Q: The target is an SHSP domain-containing protein from a Gammaproteobacteria bacterium.

Its sequence is: MVSACNVGNQHNEILSLLWQTWRYSKAFYLQSHLMKLRIRENTIRLRLKQNEVEKLASGQSIVERTRFPDSVLTYRLDVSADGQFSASFHDGNLTINLPESDITRWSQNDEVSIVAEQALGNSEVLSLLIEKDFKCLVPGHHRLNEDDADTYPHPDATTGHRC

The starting minibinder is: SLEVFFIIQVFKRVLQMKGVSLNPEVMRILRGLGRELNKVDGLDEKKLMKAADKYFDQLVKAAKKQGVKVTKKELQKELRAAIQFAKAN

In silico complex, binder last:
């Protein structure tokens, strides 16, 4: 007789949700997909995969380090309610701030990039660019696979997820 | 933290199961929730529940705008369950 207690069915549904979510969260959060950083003169370009955008959208920061023999370069991407899309460098820390409104909009749409210019004085600017890292499936490819689960669809495609 | 990220993913799934769309307003609230939960050291249920309190009020209102009834007690129950699960794993 296997129909003894039905109270366990509701607990099993809750536990299944929590377990599936935990496995997803661990896999997605701990992926070793580092954000791509390019610095050229007064231009800083960041390219983010889907898991990095999701981390930001969940209230997390992204922090990455490059170790040198006698120092550490830390680069950090933060989100704030009151800040501007801006960058600062202090004590080996490159901090890039994204406004909450930008990440909210950007995480929910197909916009490729966000840009800003940060005045430096003397008519100089620091150009800031952050963009989604799309897997280019050219041509004939427009589906996500398991290895590219955190890539965005290509924005020029006319199908659902584009690319 | 991994645990806070997990908690936020739990709420995304729970809200969707109840019929709440993860529109920009809901996502903004969930991001704020994640930031506040990250300020709590460890997984202390009382501190996490206190940090989440105003965001639960906001989620209840946001769900109501979508025609979905979600109670604060339901959200508190889900947070408690997620915390207990994270502590065990």
């Amino acid at each position: 007789m296997v129909s003894a207690c039905n109270v366990g069915n509701q607990h099993n549904e809750i536990l299944s949700l929590l377990w599936q979510t935990w496995r997803y969260s661990k896999a997605f959060y701990l992926q070793s997909h580092l954000m791509k950083l390019r610095i050229r003169e007064n231009t800083i370009r960041l390219r983010l995969k889907q898991n990095e955008v999701e981390k930001l959208a969940s209230g997390q920061s992204i922090v990455e380090r490059t170790r040198f023999p006698d120092s550490v370069l830390t680069y950090r991407l933060d989100v704030s309610a009151d800040g501007q899309f801006s960058a600062s460098f202090h004590d080996g820390n490159l901090t890039i701030n994204l406004p909450e409104s930008d990440i909210t909009r950007w995480s929910q749409n197909d916009e490729v990039s966000i840009v800003a210019e940060q005045a430096l004085g003397n008519s100089e600017v620091l150009s800031l660019l952050i963009e989604k890292d799309f897997k280019c499936l050219v041509p004939g490819h427009h589906r996500l696979n398991e290895d590219d689960a955190d890539t965005y669809p290509h924005p020029d495609a006319t199908t659902g997820h584009r690319c | 933290s991994l645990e806070v990220f997990f908690i936020i993913q739990v709420f995304k799934r729970v809200l969707q199961m109840k019929g709440v769309s993860l529109n920009p307003e809901v996502m903004r609230i969930l991001r704020g929730l994640g930031r506040e939960l990250n300020k709590v050291d460890g997984l202390d249920e009382k501190k996490l529940m206190k940090a989440a309190d105003k965001y639960f009020d906001q989620l209840v209102k946001a769900a109501k705008k979508q025609g979905v009834k979600v109670t604060k007690k339901e959200l508190q129950k889900e947070l408690r369950a997620a915390i207990q699960f994270a502590k065990a794993n």

A: All structures and effects on binding here are predictions, with nothing measured in an assay.

Q: What does K47→A, in the binder's helix 3, do as a first step?

A: It ranks about the same, so the starting sequence remains the working design. Neither lysine nor alanine keeps a lasting contact with the target, which may explain the tolerance. Elsewhere, binder L2 loses touch with target K26 at no evident cost.

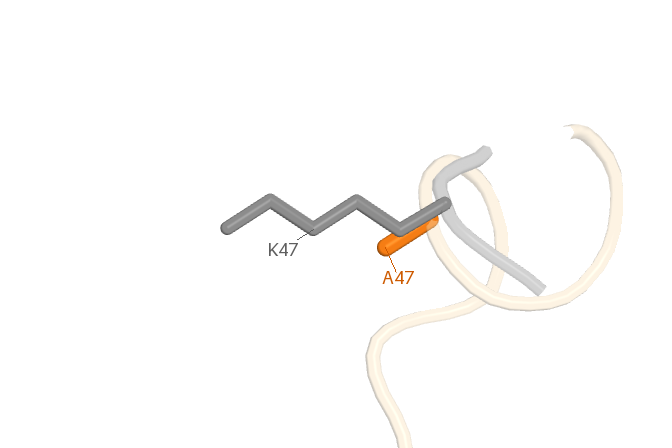
K47→A is shown with the old side chain gray and the new one orange; target residues, blue in close-ups, are too distant to appear. The close-ups each come from a single predicted structure, whose polar contacts are dashed; the text counts only contacts that most of the models share.

Q: What about L2→M in helix 1?

A: That ranks far worse, and leucine stays. Binder L2 nestles among W22, S25, K26 and Y29 on a target helix, whereas the methionine variant cannot be placed reliably. This patch may suit leucine's branched shape more than a longer, flexible chain.

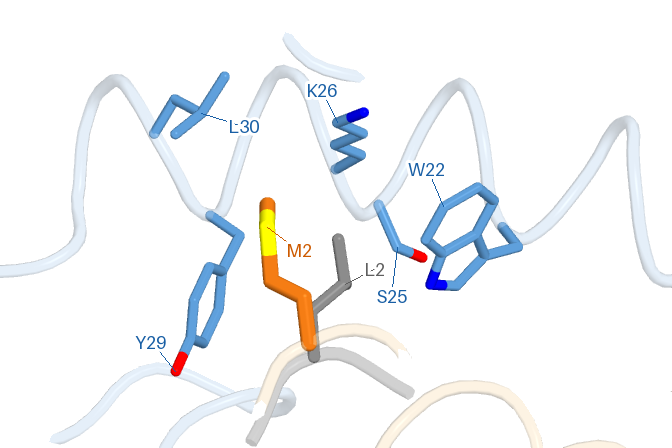
L2→M is shown with target W22, S25, K26, Y29 and L30.

Q: How does V4→S, in the same helix, fare?

A: It ranks better and becomes the working design. Valine only grazes Q60 in a target loop, but serine's hydroxyl makes a hydrogen bond to it. A small polar group seems a more useful partner for glutamine than a hydrocarbon. Binder R31 also gains contact with target V79.

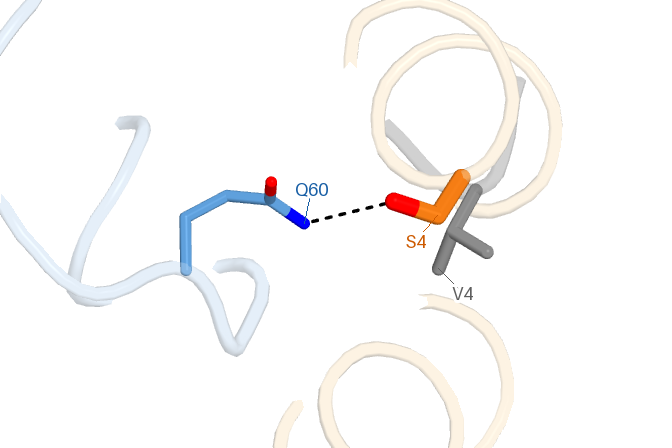
V4→S is shown with target Q60.

Q: With S4 in place, what happens with L2→V?

A: The design ranks far worse, so L2 is kept. Leucine's fit against target W22, S25, K26 and Y29 gives way to an uncertain binding arrangement. Valine is shorter and less suited to a helix. Together with methionine, it suggests that hydrophobicity alone is insufficient here.

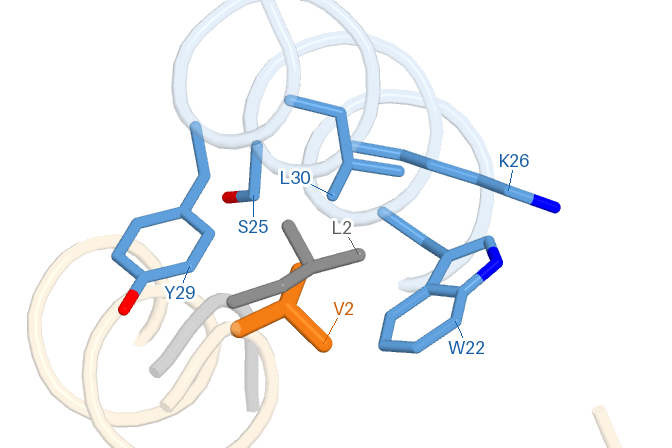
L2→V is shown with target W22, S25, K26, Y29 and L30.

Q: And N23→S, in the loop after helix 1?

A: This step ranks far worse and is dropped. Binder N23 has no persistent partner on the target, yet the serine variant lacks a convincing placement. The contacts do not explain this.

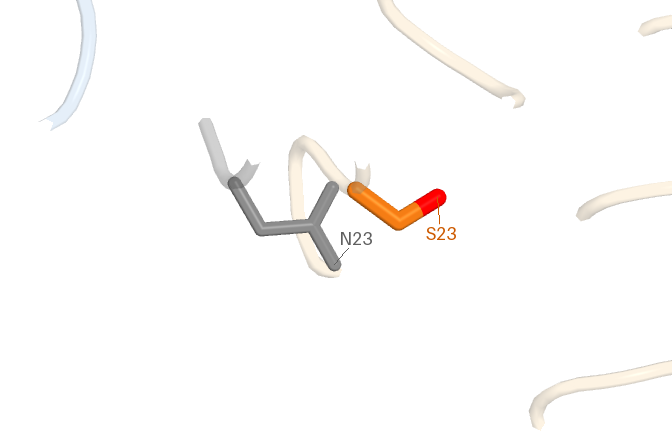
N23→S is shown with no target residue near enough to draw.

Q: What comes of L43→G, in another binder loop?

A: It too ranks far worse, and leucine remains. L43 makes no stable target contact, but with glycine the model cannot settle on a complex. Removing the side chain and freeing the backbone might loosen the binder's own fold, though that is conjecture.

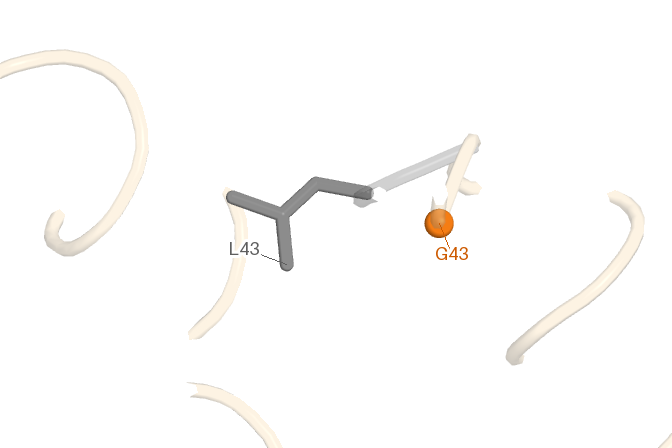
L43→G is overlaid on the earlier pose, with no target residue close enough to appear.

Q: Back in helix 1, how does Q9→M do?

A: It ranks far worse than the working design, which keeps Q9. Glutamine lies against target Y24 and hydrogen-bonds to target S58, linking separate stretches of the target chain. The variant has no dependable docking position. Methionine is similar in size but lacks the amide, so the missing hydrogen bond is a plausible cause.

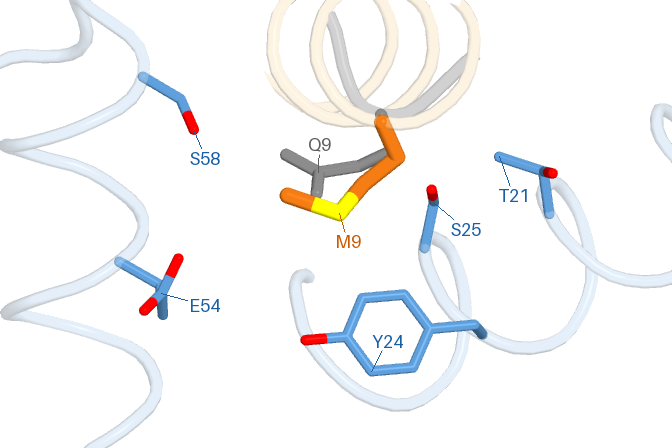
Q9→M is overlaid on the earlier pose beside target T21, Y24, S25, E54 and S58.

Q: One turn along, what does R13→L do?

A: Leucine ranks far worse and is not adopted. Binder R13 rests on target L17 and T21, while the variant's position on the target is unclear. Leucine offers hydrocarbon surface too, so arginine's reach or charged tip may be what matters.

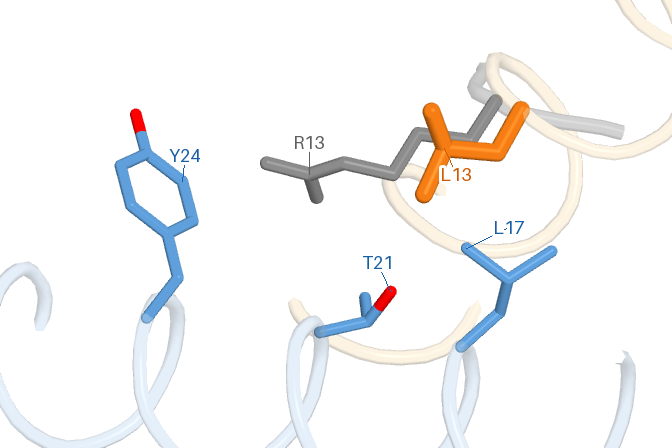
R13→L is shown with target L17, T21 and Y24.

Q: What about F85→W in helix 4?

A: The result ranks far worse, leaving F85 in place. Phenylalanine sits against a hydrophobic patch of target L18, W19 and W22. With tryptophan, no trustworthy complex emerges, perhaps because the larger ring system does not fit the same space.

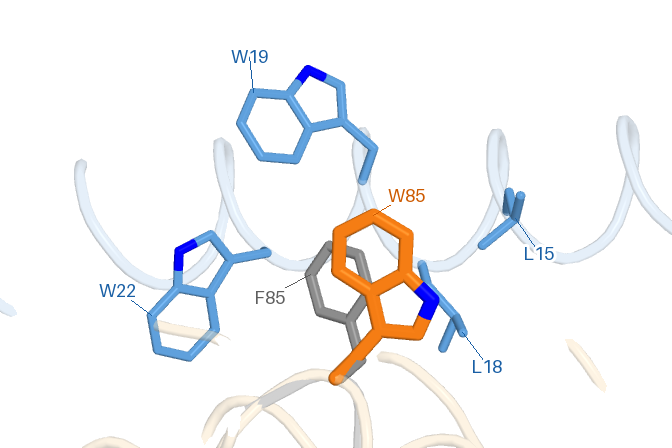
F85→W is overlaid on the earlier pose beside target L15, L18, W19 and W22.

Q: And A82→I, in that same helix?

A: That also ranks far worse, so alanine stays. Binder A82 just brushes target L18. Isoleucine could in principle extend that hydrophobic contact, but the binder's placement becomes doubtful. Its branched bulk may crowd the interface or the binder's own helices.

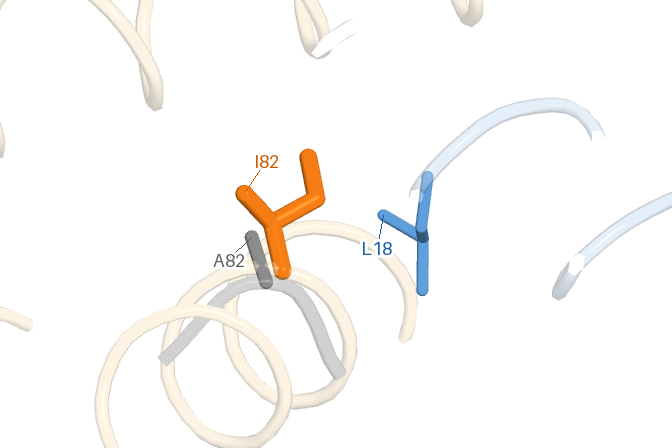
A82→I is overlaid on the earlier pose beside target L18.

Q: Returning to position 4, how does S4→Y compare?

A: Tyrosine ranks far worse, and serine is carried forward. Binder S4 hydrogen-bonds to target Q60, whereas the variant has no well-defined bound position. Both side chains carry a hydroxyl, so this result and the earlier valine suggest that the site favors being small as well as polar.

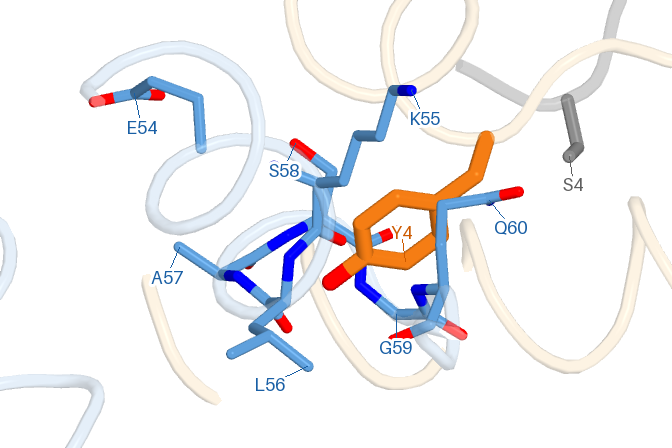
S4→Y is overlaid on the earlier pose beside target E54 through Q60.

Q: What does G34→M do in helix 2?

A: It ranks worse and is set aside. Binder G34 lightly touches target S58, G59 and Q60, while methionine finds no steady partner. Binder S1 and S4 also lose their hydrogen bonds to target Q60, and binder F5 loses contact with target E54. The added side chain probably hinders close approach to this target loop.

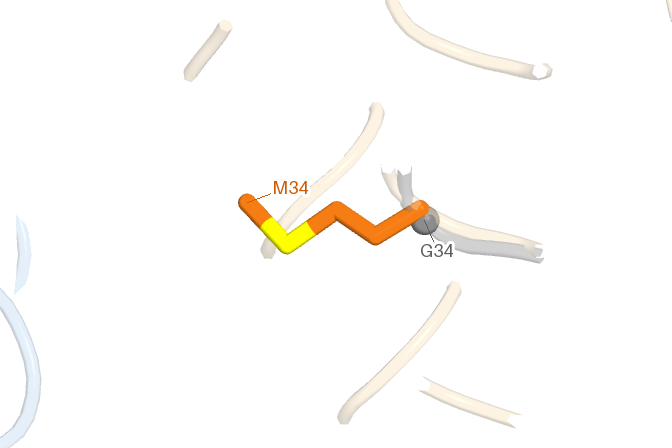
G34→M is shown with the old binder overlaid on the new pose and no target residue near enough to draw.

Q: And G34→T at the same spot?

A: This one ranks far worse, so glycine remains. Its close approach to target S58, G59 and Q60 is replaced by an unresolved arrangement. Since both a long nonpolar side chain and a short polar one lose ground, there may be little room here for either.

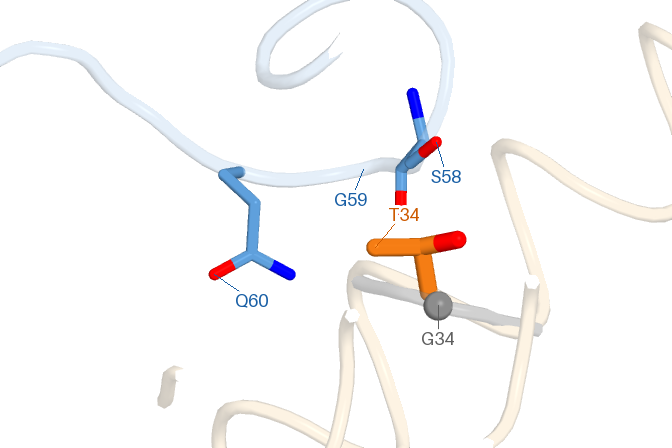
G34→T is overlaid on the earlier pose beside target S58, G59 and Q60.

Q: How does R31→Q, also in helix 2, turn out?

A: It ranks far better and joins S4 in the working design. Arginine lies against target A57, V79 and E100, forming a salt bridge with E100. Glutamine keeps the A57 and V79 contacts, adds target T104 and hydrogen-bonds to the backbone of target L56. Meanwhile, binder R35 takes over the salt bridge to target E100 and meets target S80, and binder R13 gains a hydrogen bond to target T21.

The shorter, neutral amide seems to fit this site while leaving the acidic partner to an arginine one helical turn away. How much each new contact contributes is unclear.

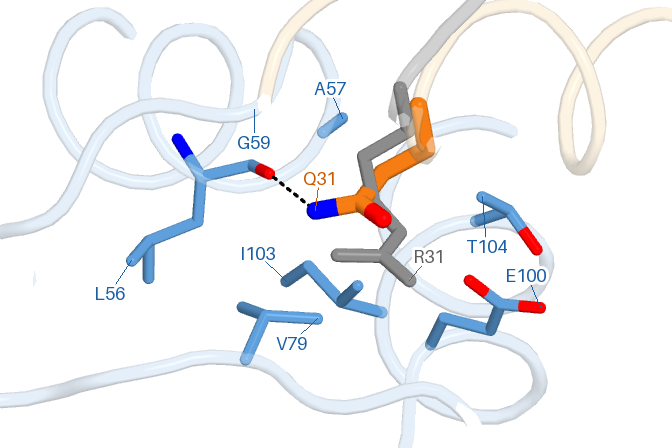
R31→Q is shown with target L56, A57, G59, V79, E100, I103 and T104.

Q: What about L22→Y, in the loop after helix 1?

A: The change ranks far worse and is not kept. Binder L22 has a backbone hydrogen bond to target Q108, and the tyrosine variant cannot be positioned with confidence. That bond does not require a leucine side chain, so the effect may be indirect, with the ring shifting the loop.

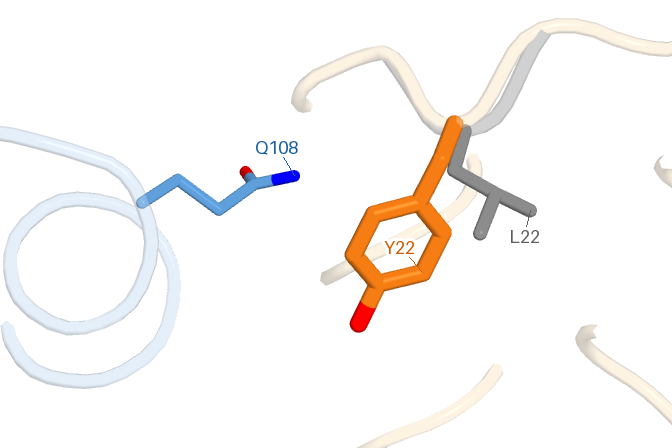
L22→Y is overlaid on the earlier pose beside target Q108.

Q: Which design is best overall?

A: The one carrying V4→S + R31→Q, which ranks far better than the start and has a confidently predicted interface.

Its sequence is: SLESFFIIQVFKRVLQMKGVSLNPEVMRILQGLGRELNKVDGLDEKKLMKAADKYFDQLVKAAKKQGVKVTKKELQKELRAAIQFAKAN

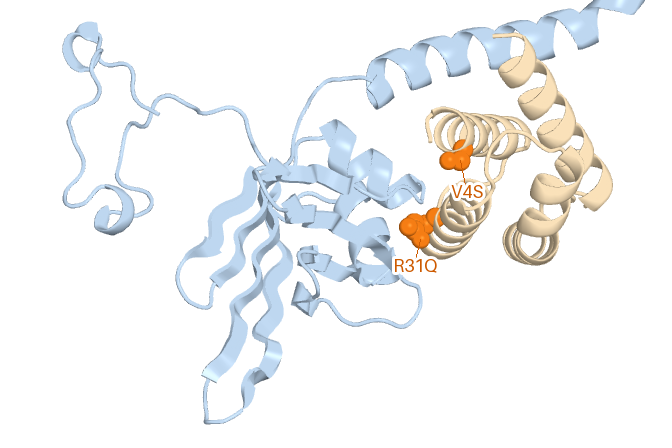
The final complex shows the target in pale blue and the binder in pale orange, with the V4→S + R31→Q side chains as orange spheres.

Q: What does this target want from a binder?

A: The predictions favor well-fitted hydrophobic side chains along the target helix from L17 to Y29. Binder L2, F5, F6, V10 and F85 cover much of it, with leucine preferred at 2 and phenylalanine at 85. The case for F5, F6 and V10 rests on contacts alone, as does that for binder K12's salt bridge to target E54.

Around that surface, they favor polar groups of suitable reach: a small hydroxyl at binder position 4 for target Q60, glutamines at 9 and 31 for target S58 and the L56 backbone, and arginine at 13 for target T21. Binder R35, never varied, supplies the charge for target E100.

They disfavor added bulk at binder positions 34, 82 and 85, a large ring at 4, and nonpolar replacements for Q9 or R13. They also favor keeping the binder's loop residues L22, N23 and L43, even though the latter two make no lasting contact with the target.